Researcher: A phenylalanine sits just behind the N-terminus of our target, YneQ, with several side chains of a 91-residue helical minibinder gathered around it.

The target sequence: MAFGLQREELQHWKAAVEDGEIAFLTHFWYDPRFPDVKTVTKVGCSNLSKLEAWGRRYGLKKEWIDHHNGYPHFDLMGTKQSEILKSENKMDQLEKLIKKGRNH

The starting binder: NEEGERFSPEEIRVLRRLLRALERFLRREEEEPDEEAEFRMVFRILEVLYRYPHIGRVIYRRMKREPGVDDLLDNVEIFRIIARIIKRLLQ

The two are predicted to dock like this:
């Protein structure tokens, strides 16, 4: 269950995905089966071949792509999340959430 | 039915308090959006879900069965659904 998605940030991500860009969206997450997973990064692209090729660079299998909501994406968590965000210069997304949790 | 959806008196008090906070936020959001208040509500919900695991499991289960819900809801949409779920659980 995704939390921390502001409307404008979500709409911006959806537009980027629809435009065929590899787009990153980092948010809070709640799943009582995995209480240690508190954040997730969605990496989406409407161009499936492009998304699959991008995922292969990081060892992500195409079968892991979630198609549920019409915005095809990988869900990144744990070590893979941090590693990929760092490699893609997107660590600011995760640091922003950590800062907001600290200031609560 | 849902025999695992009974709540202790403390859990009921927590649910009522959270529902009041959600309803207050949602009324104010219609007038003036407030990013800080939005994130305060996110953390308040998460704190309840983690501190009260039984509440967390029940709300999670109900969320997954909500008609028209998808994983890409914004905060305000999620708050409305959770408020609706809590209302049903308390009645």
């Amino acid at each position: 269950m995704a939390f921390g998605l502001q409307r404008e940030e979500l709409q911006h991500w959806k537009a980027a995905v629809e435009d065929g860009e590899i787009a990153f969206l980092t948010h809070f997450w709640y799943d009582p089966r995995f209480p240690d997973v508190k954040t997730v990064t969605k990496v989406g692209c409407s161009n499936l071949s492009k998304l699959e090729a991008w995922g292969r660079r990081y060892g992500l299998k195409k079968e892991w792509i979630d198609h549920h909501n019409g915005y095809p994406h990988f869900d990144l968590m744990g070590t893979k999340q941090s590693e990929i965000l760092k490699s893609e210069n997107k660590m600011d997304q995760l640091e922003k959430l950590i800062k907001k949790g600290r200031n609560h | 039915n849902e025999e695992g959806e009974r709540f202790s008196p403390e859990e009921i008090r927590v649910l009522r308090r959270l529902l009041r906070a959600l309803e207050r936020f949602l009324r104010r959001e219609e007038e003036e959006p407030d990013e800080e208040a939005e994130f305060r509500m996110v953390f308040r919900i998460l704190e309840v879900l983690y501190r009260y695991p039984h509440i967390g499991r029940v709300i999670y289960r109900r969320m997954k069965r909500e008609p028209g819900v998808d994983d890409l809801l914004d905060n305000v949409e999620i708050f409305r659904i959770i408020a609706r779920i809590i209302k049903r659980l308390l009645q």

Modeller: That is the target's F3, on a strand. Every structure and binding outcome here is computed, not measured. Substitutions are always in the binder, and the residues they contact are YneQ's. Each trial is compared with the incumbent, the best design so far.

Researcher: In the binder's loop, D70 grazes target N69 and D74 forms a salt bridge with R7. Would D70→T/D74→L bind weaker than the start, or stronger?

Modeller: Stronger, the prediction says, so it becomes the incumbent. T70 still grazes N69, L74 lies against R7 and L10, and binder D71 gains W29. Added packing may outweigh the polar contacts lost at 74, 35 and 75, though neither substitution is isolated.

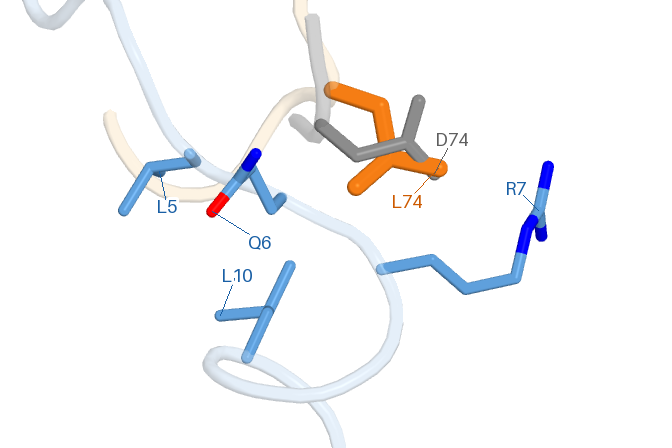
D74→L beside target R7 and L10, with the old side chain gray, the new one orange and target residues blue. Only one of the repeated predictions is pictured each time, with dashes for its possible hydrogen bonds; the text counts only contacts that most of the models share.

Researcher: L46, in helix 2, touches F3 and F28, and L74 touches R7 and L10. Before I order L46→A/L74→F, does it hurt binding?

Modeller: Yes, predicted binding suffers. A46 keeps only F3, and F74 only R7. Alanine probably leaves a gap beside the target's aromatic rings.

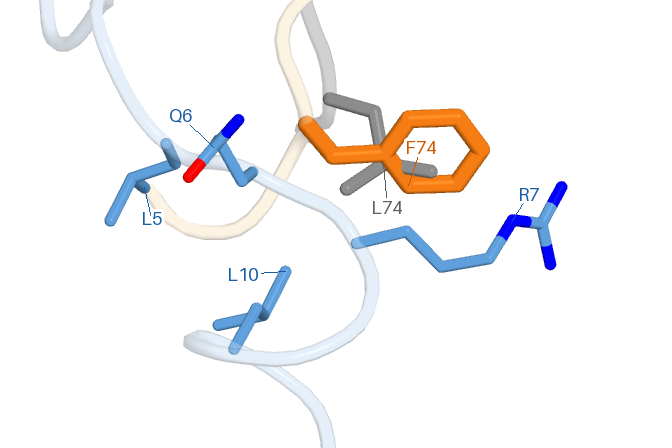
L74→F with target R7 and L10.

Researcher: D71 rests on W29, L72 on L10, W13, K42 and N69, and N75 hydrogen-bonds to G4's backbone. Should I worry about D71→I/L72→M/N75→Y?

Modeller: Yes, binding is predicted to worsen sharply. No reliable binding arrangement emerges, so contacts cannot explain it. Tyrosine may be too bulky so near the target's backbone.

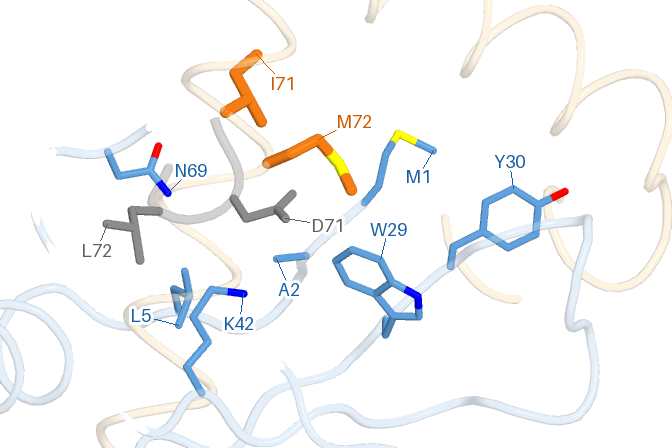
L72→M and D71→I, overlaid on the earlier pose, near target W29, K42 and N69.

Researcher: Y50, in helix 2, touches Y30 and P35 and hydrogen-bonds to W29's backbone. L72 and L74 have the contacts we just covered. Up, down or flat for Y50→F/L72→E/L74→I?

Modeller: Flat, as modelled, so the incumbent stays. F50 keeps the packing without the hydrogen bond, E72 trades most of leucine's contacts for a salt bridge with K14, and I74 touches L5 and R7. Binder N75 regains its bonds to L5. Gains and losses may cancel.

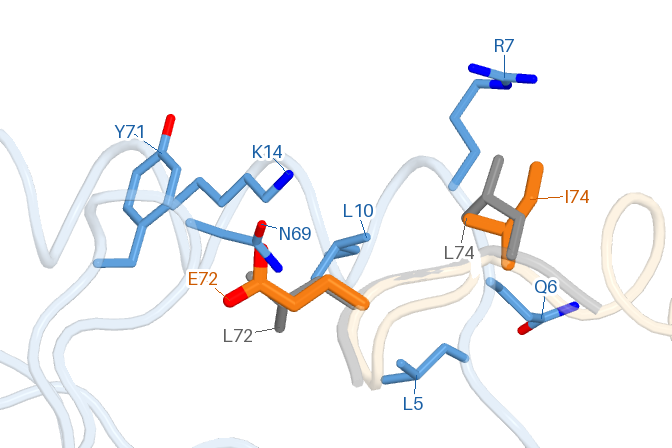
L72→E and L74→I with target L5, R7, K14 and N69.

Researcher: Along helix 2, E35 touches Q6, L49 touches Y30, and F43 lies against F28, K100, G101 and H104. How would binding shift with E35→Q/F43→D/L49→V?

Modeller: It is expected to weaken. Q35 hydrogen-bonds to Q6 and V49 keeps Y30, but D43 retains only G101. Swapping a broad ring for a small charged group is the likeliest cost.

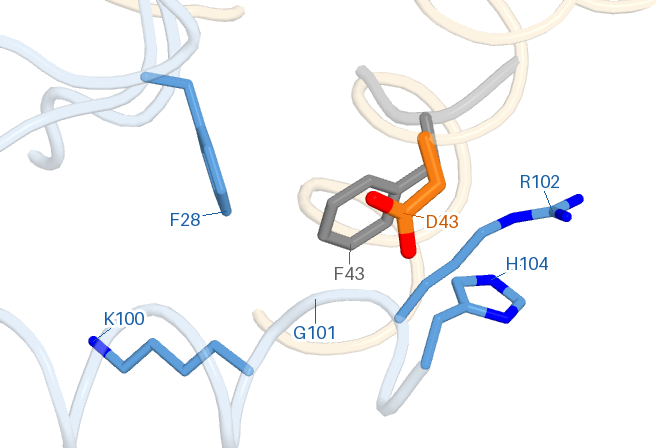
F43→D with target F28, K100, G101 and H104.

Researcher: L49 meets Y30, M63 in helix 3 meets M1, and D71 meets W29 near the target's D66 and D75. Is L49→E/M63→E/D71→N weaker or stronger?

Modeller: Much weaker in the prediction, with no trustworthy pose to inspect. Putting charges against Y30 and M1 could be costly, since carboxylates resist giving up water.

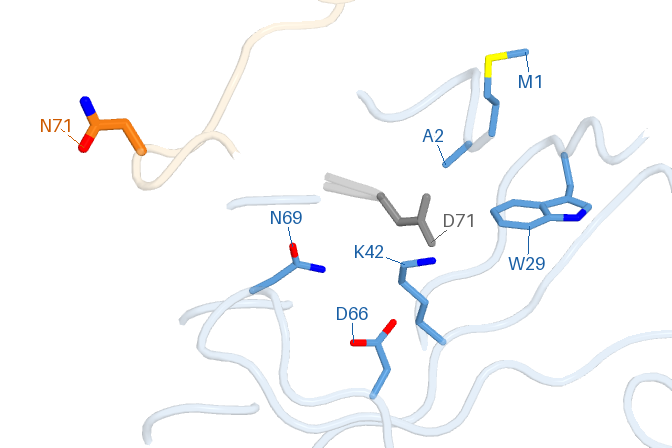
D71→N, overlaid on the earlier pose, near target W29, K42 and D66.

Researcher: L46 contacts F3 and F28. In helix 4, N75 bonds to G4's backbone and I78 contacts F3. Does L46→S/N75→Q/I78→L hurt?

Modeller: Yes, predicted binding suffers badly. Q75 keeps G4 and adds L5, and L78 touches M1 and F3, but S46 hardly reaches F3 and loses F28. A small polar residue in that nonpolar patch is the main suspect.

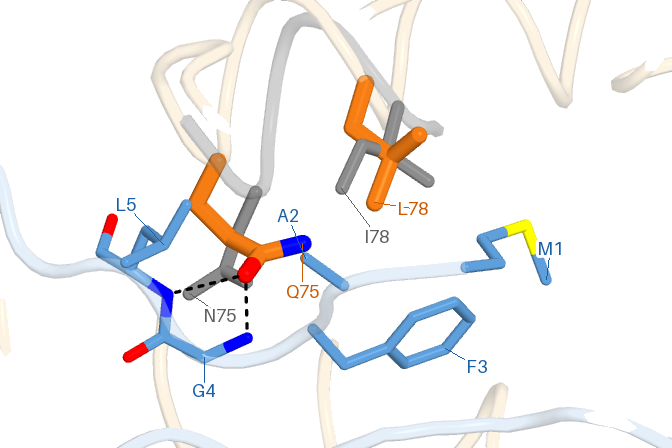
N75→Q and I78→L with target M1, F3, G4 and L5.

Researcher: L49 and Y50 share Y30, and D71 sits on W29. Might L49→F/Y50→M/D71→Y wreck binding?

Modeller: A large loss is predicted. F49 adds M1, but M50 exchanges Y30, P35 and the W29 hydrogen bond for K38, while Y71 only brushes N69. Losing hold around W29 and Y30 probably matters.

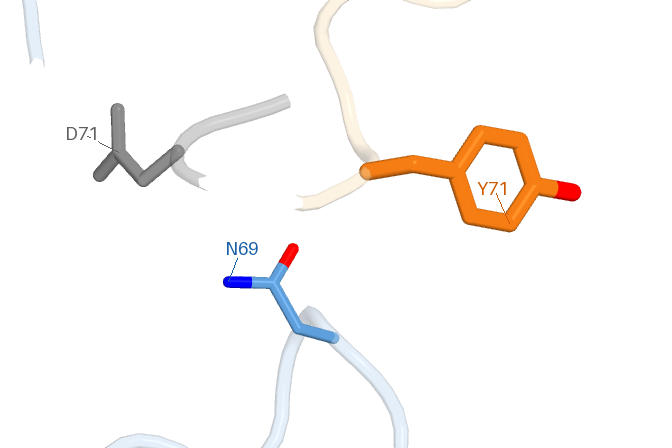
D71→Y near target N69, with the old binder overlaid on the new pose.

Researcher: F39, in helix 2, spans G4, Q6, F28, K100 and H104, while L49 and Y50 cover Y30. Up, down or flat for F39→L/L49→K/Y50→W?

Modeller: Far down, as computed. L39 keeps only K100. K49 and W50 still touch Y30, but the W29 hydrogen bond goes. Leucine seems to give up the ring's packing with no polar bond in return, though any of the three could contribute.

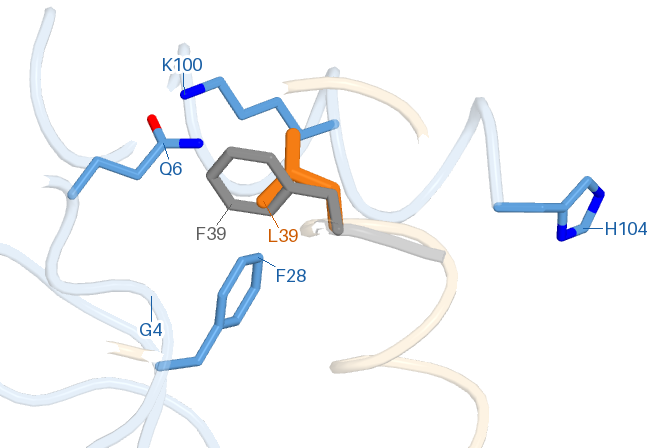
F39→L with target G4, Q6, F28, K100 and H104.

Researcher: E36 hydrogen-bonds to H104, and L46 touches F3 and F28. Y60, in helix 3, lies along M1, Y30, D31 and P32, hydrogen-bonding to D31 and R33. How would E36→K/L46→I/Y60→R shift binding?

Modeller: It would likely weaken a great deal. I46 keeps both partners, but K36 has no lasting contact. R60 pairs with D31, yet loses M1 and Y30 and brings positive charge near R33. That patch probably suits tyrosine's neutral ring and hydroxyl better.

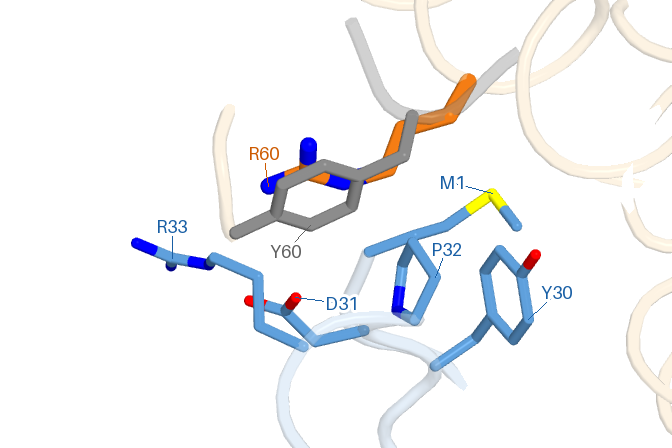
Y60→R with target M1, Y30, D31, P32 and R33.

Researcher: With F39 reaching from G4 to H104 and L49 on Y30, would F39→I/L49→I be weaker or stronger?

Modeller: Weaker, by prediction. I49 keeps Y30, but I39 touches only Q6, and binder Y50 loses its hydrogen bond. Like leucine, isoleucine at 39 appears to shed contacts without replacing them.

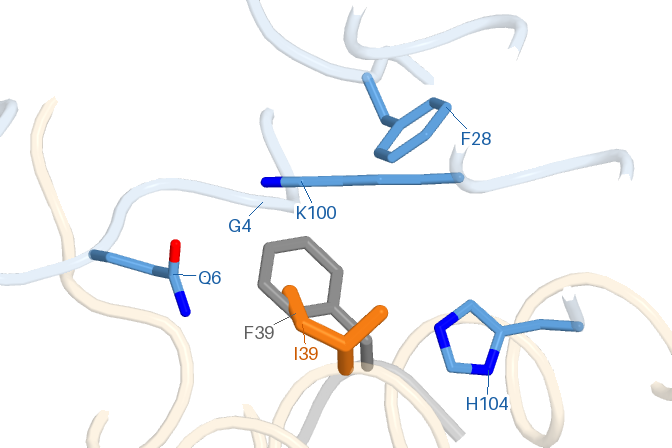
F39→I with target Q6, F28, K100 and H104.

Researcher: R40 skims H104, D71 touches W29, and I78 touches F3. Before R40→Q/D71→P/I78→F goes on the order sheet, does it hurt?

Modeller: Yes, modelled binding falls steeply. Q40 settles against H104, F78 stays on F3, and P71 leaves W29 for H68. Proline may distort the loop, but the contacts don't clearly explain so large a drop.

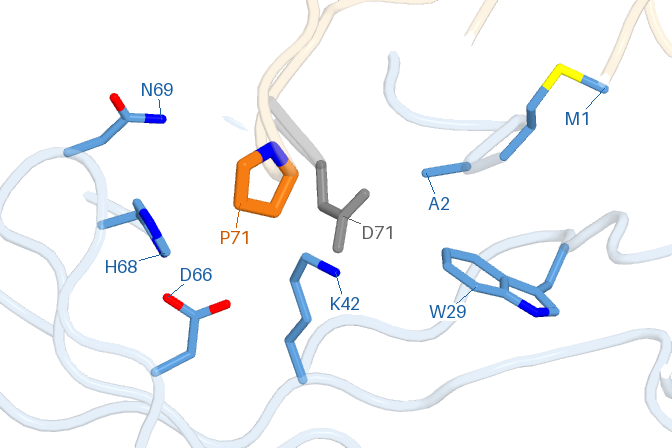
D71→P with target W29, D66 and H68.

Researcher: E35 touches Q6, and Y50 holds W29's backbone, Y30 and P35. Should E35→K/Y50→S worry me?

Modeller: Yes, binding is predicted to be far worse. K35 gains a salt bridge with E8, but S50 merely grazes K38, and binder D71 loses W29. Serine is probably too short to reach Y30.

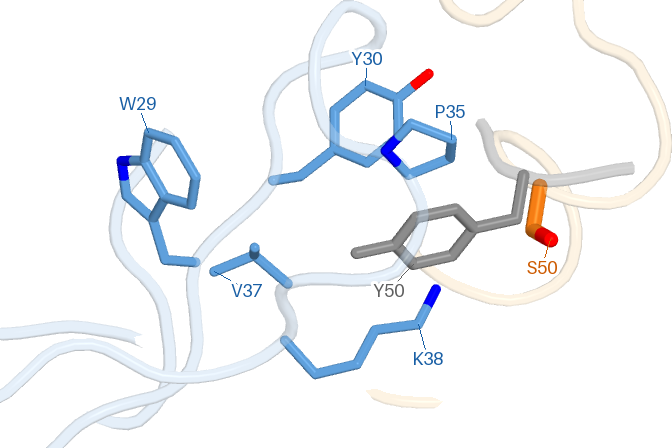
Y50→S with target W29, Y30, P35 and K38.

Researcher: E35 is on Q6, L49 on Y30, and L72 among L10, W13, K42 and N69. Up, down or flat for E35→A/L49→S/L72→R?

Modeller: Sharply down in the prediction, and the binder finds no dependable placement. Arginine might be repelled by the target's K14 and K42, or serine might cover Y30 poorly, but both are guesses.

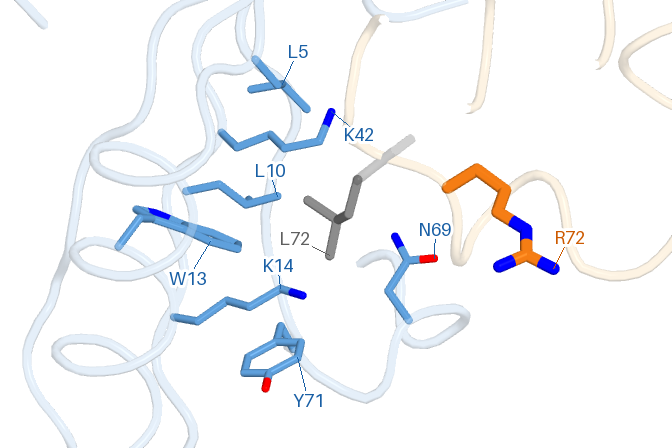
L72→R, overlaid on the earlier pose, near target L10, W13, K14 and K42.

Researcher: E35 meets Q6, F43 spans F28, K100, G101 and H104, and L49 meets Y30. What would E35→D/F43→L/L49→A do to binding?

Modeller: It is expected to weaken greatly. D35 scarcely reaches Q6, L43 loses K100 and G101, and A49 still touches Y30. All three are smaller, which probably loosens helix 2's fit.

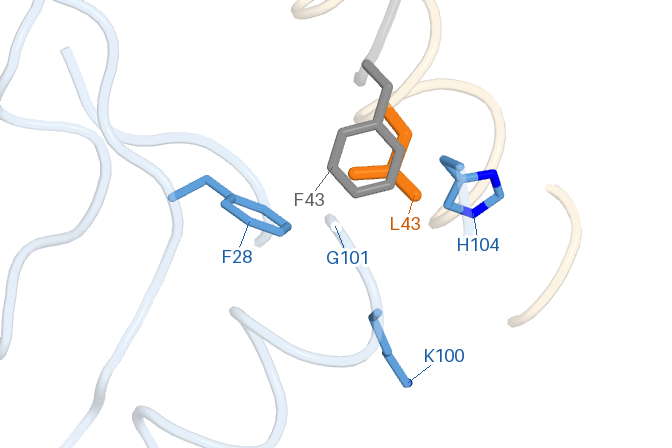
F43→L with target F28, K100, G101 and H104.

Researcher: Y50 touches Y30 and P35 and bonds to W29's backbone, N75 bonds to G4's, and I78 touches F3. Is Y50→R/N75→D/I78→L weaker or stronger?

Modeller: Stronger, as predicted, making it the new incumbent. R50 keeps the W29 bond and lies along Y30 and K38. D75 bonds to the backbone of both G4 and L5, and L78 stays on F3. Arginine's reach and aspartate's ability to accept backbone hydrogen bonds may both help; neither is tested alone.

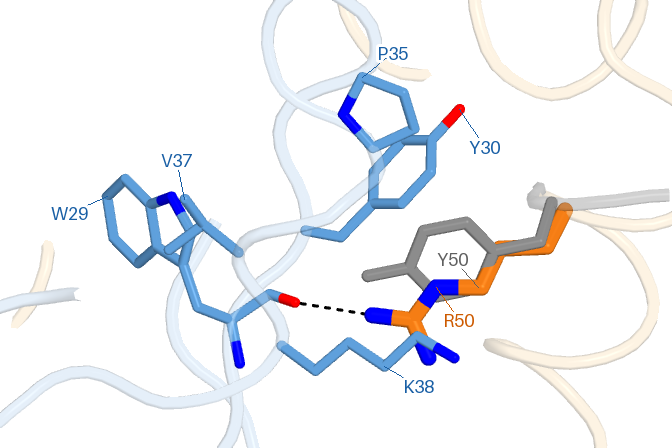
Y50→R with target W29, Y30, P35 and K38.

Researcher: F39 now touches Q6, F28 and K100, L73 grazes L5, and L74 touches R7 and L10. Does F39→E/L73→M/L74→D hurt?

Modeller: No, it is predicted to help, and it takes over as incumbent. E39 forms a salt bridge with K100 and a hydrogen bond with H104. M73 brushes L5 and L10, and D74, the original residue, touches R7. Glutamate plausibly repays the lost ring with polar bonds, as leucine and isoleucine cannot, though credit is shared.

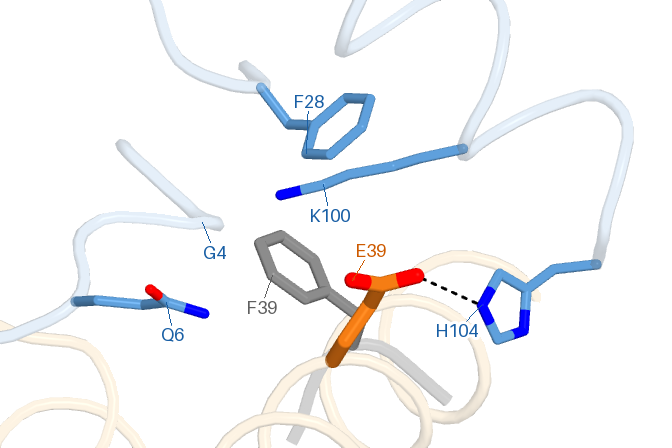
F39→E with target F28, K100 and H104.

Researcher: R40 rests on H104, L49 on F3 and Y30, and M73 lightly on L5 and L10. Should I worry about R40→E/L49→I/M73→Q?

Modeller: Yes, binding is predicted to worsen. Q73 changes little, E40 draws back from H104, and I49 loses F3. Binder L46 also loses F28, and R50 its hydrogen bond. Isoleucine's branching near the backbone may unsettle this stretch of helix.

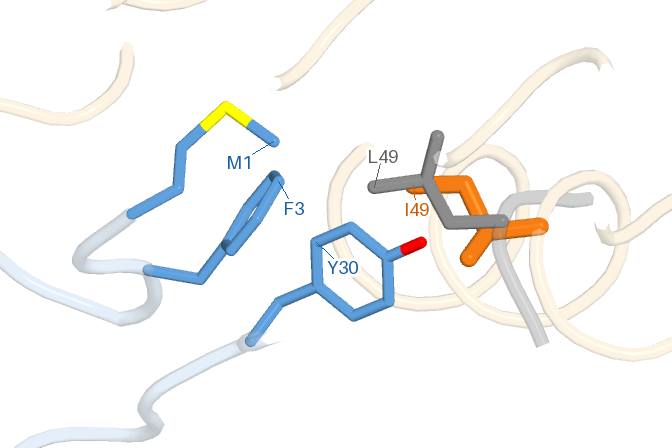
L49→I with target M1, F3 and Y30.

Researcher: D71 touches W29 and D74 touches R7. Up, down or flat for D71→E/D74→K?

Modeller: Far down, as modelled. E71 keeps W29 and gains a salt bridge with K42, but sits near the target's acidic D66 and D75. K74 places a positive side chain against R7. Repulsion could contribute, though the contacts leave the size of the loss unexplained.

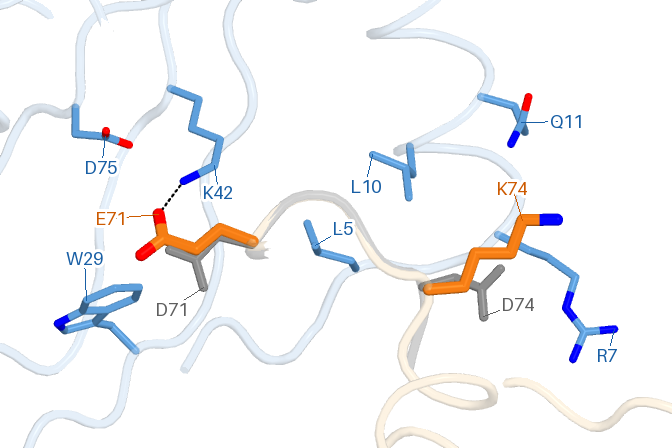
D71→E and D74→K with target R7, W29, K42 and D75.

Researcher: Which design comes out best overall?

Modeller: The incumbent, carrying F39→E/Y50→R/D70→T/L73→M/N75→D/I78→L relative to the start. Its predicted binding is far better, and its modelled interface is confident.

Its sequence: NEEGERFSPEEIRVLRRLLRALERFLRREEEEPDEEAEERMVFRILEVLRRYPHIGRVIYRRMKREPGVTDLMDDVELFRIIARIIKRLLQ

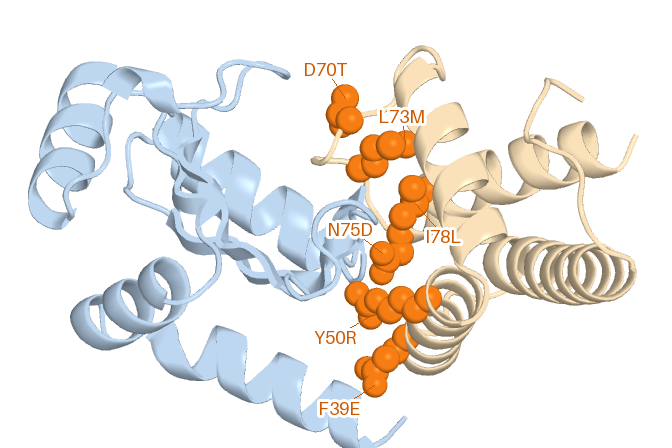
The final complex, with the target pale blue, the binder pale orange and side chains that differ from the start as orange spheres.

Researcher: So what does YneQ want from a binder?

Modeller: The predictions favor a nonpolar cradle for target F3, formed by binder V42, I45, L46, L49, L78 and I82. They favor keeping F43 against target F28 and the C-terminal end, Y60 along Y30 to R33, and leucine at 72 beside W13, although glutamate there is tolerated in one combination.

Polar groups are favored where they have partners: glutamate at 39 for K100 and H104, a long side chain such as arginine at 50 for Y30 and W29's backbone, and aspartate at 75 for the backbone of G4 and L5. Position 74 appears to accept aspartate or an aliphatic residue.

The predictions disfavor small residues at 43, 46 and 50, leucine or isoleucine at 39, and positive charge at 60, 72 or 74. Every variant replacing binder L49 or D71 also loses predicted binding. Since substitutions always come in groups, these preferences remain inferences.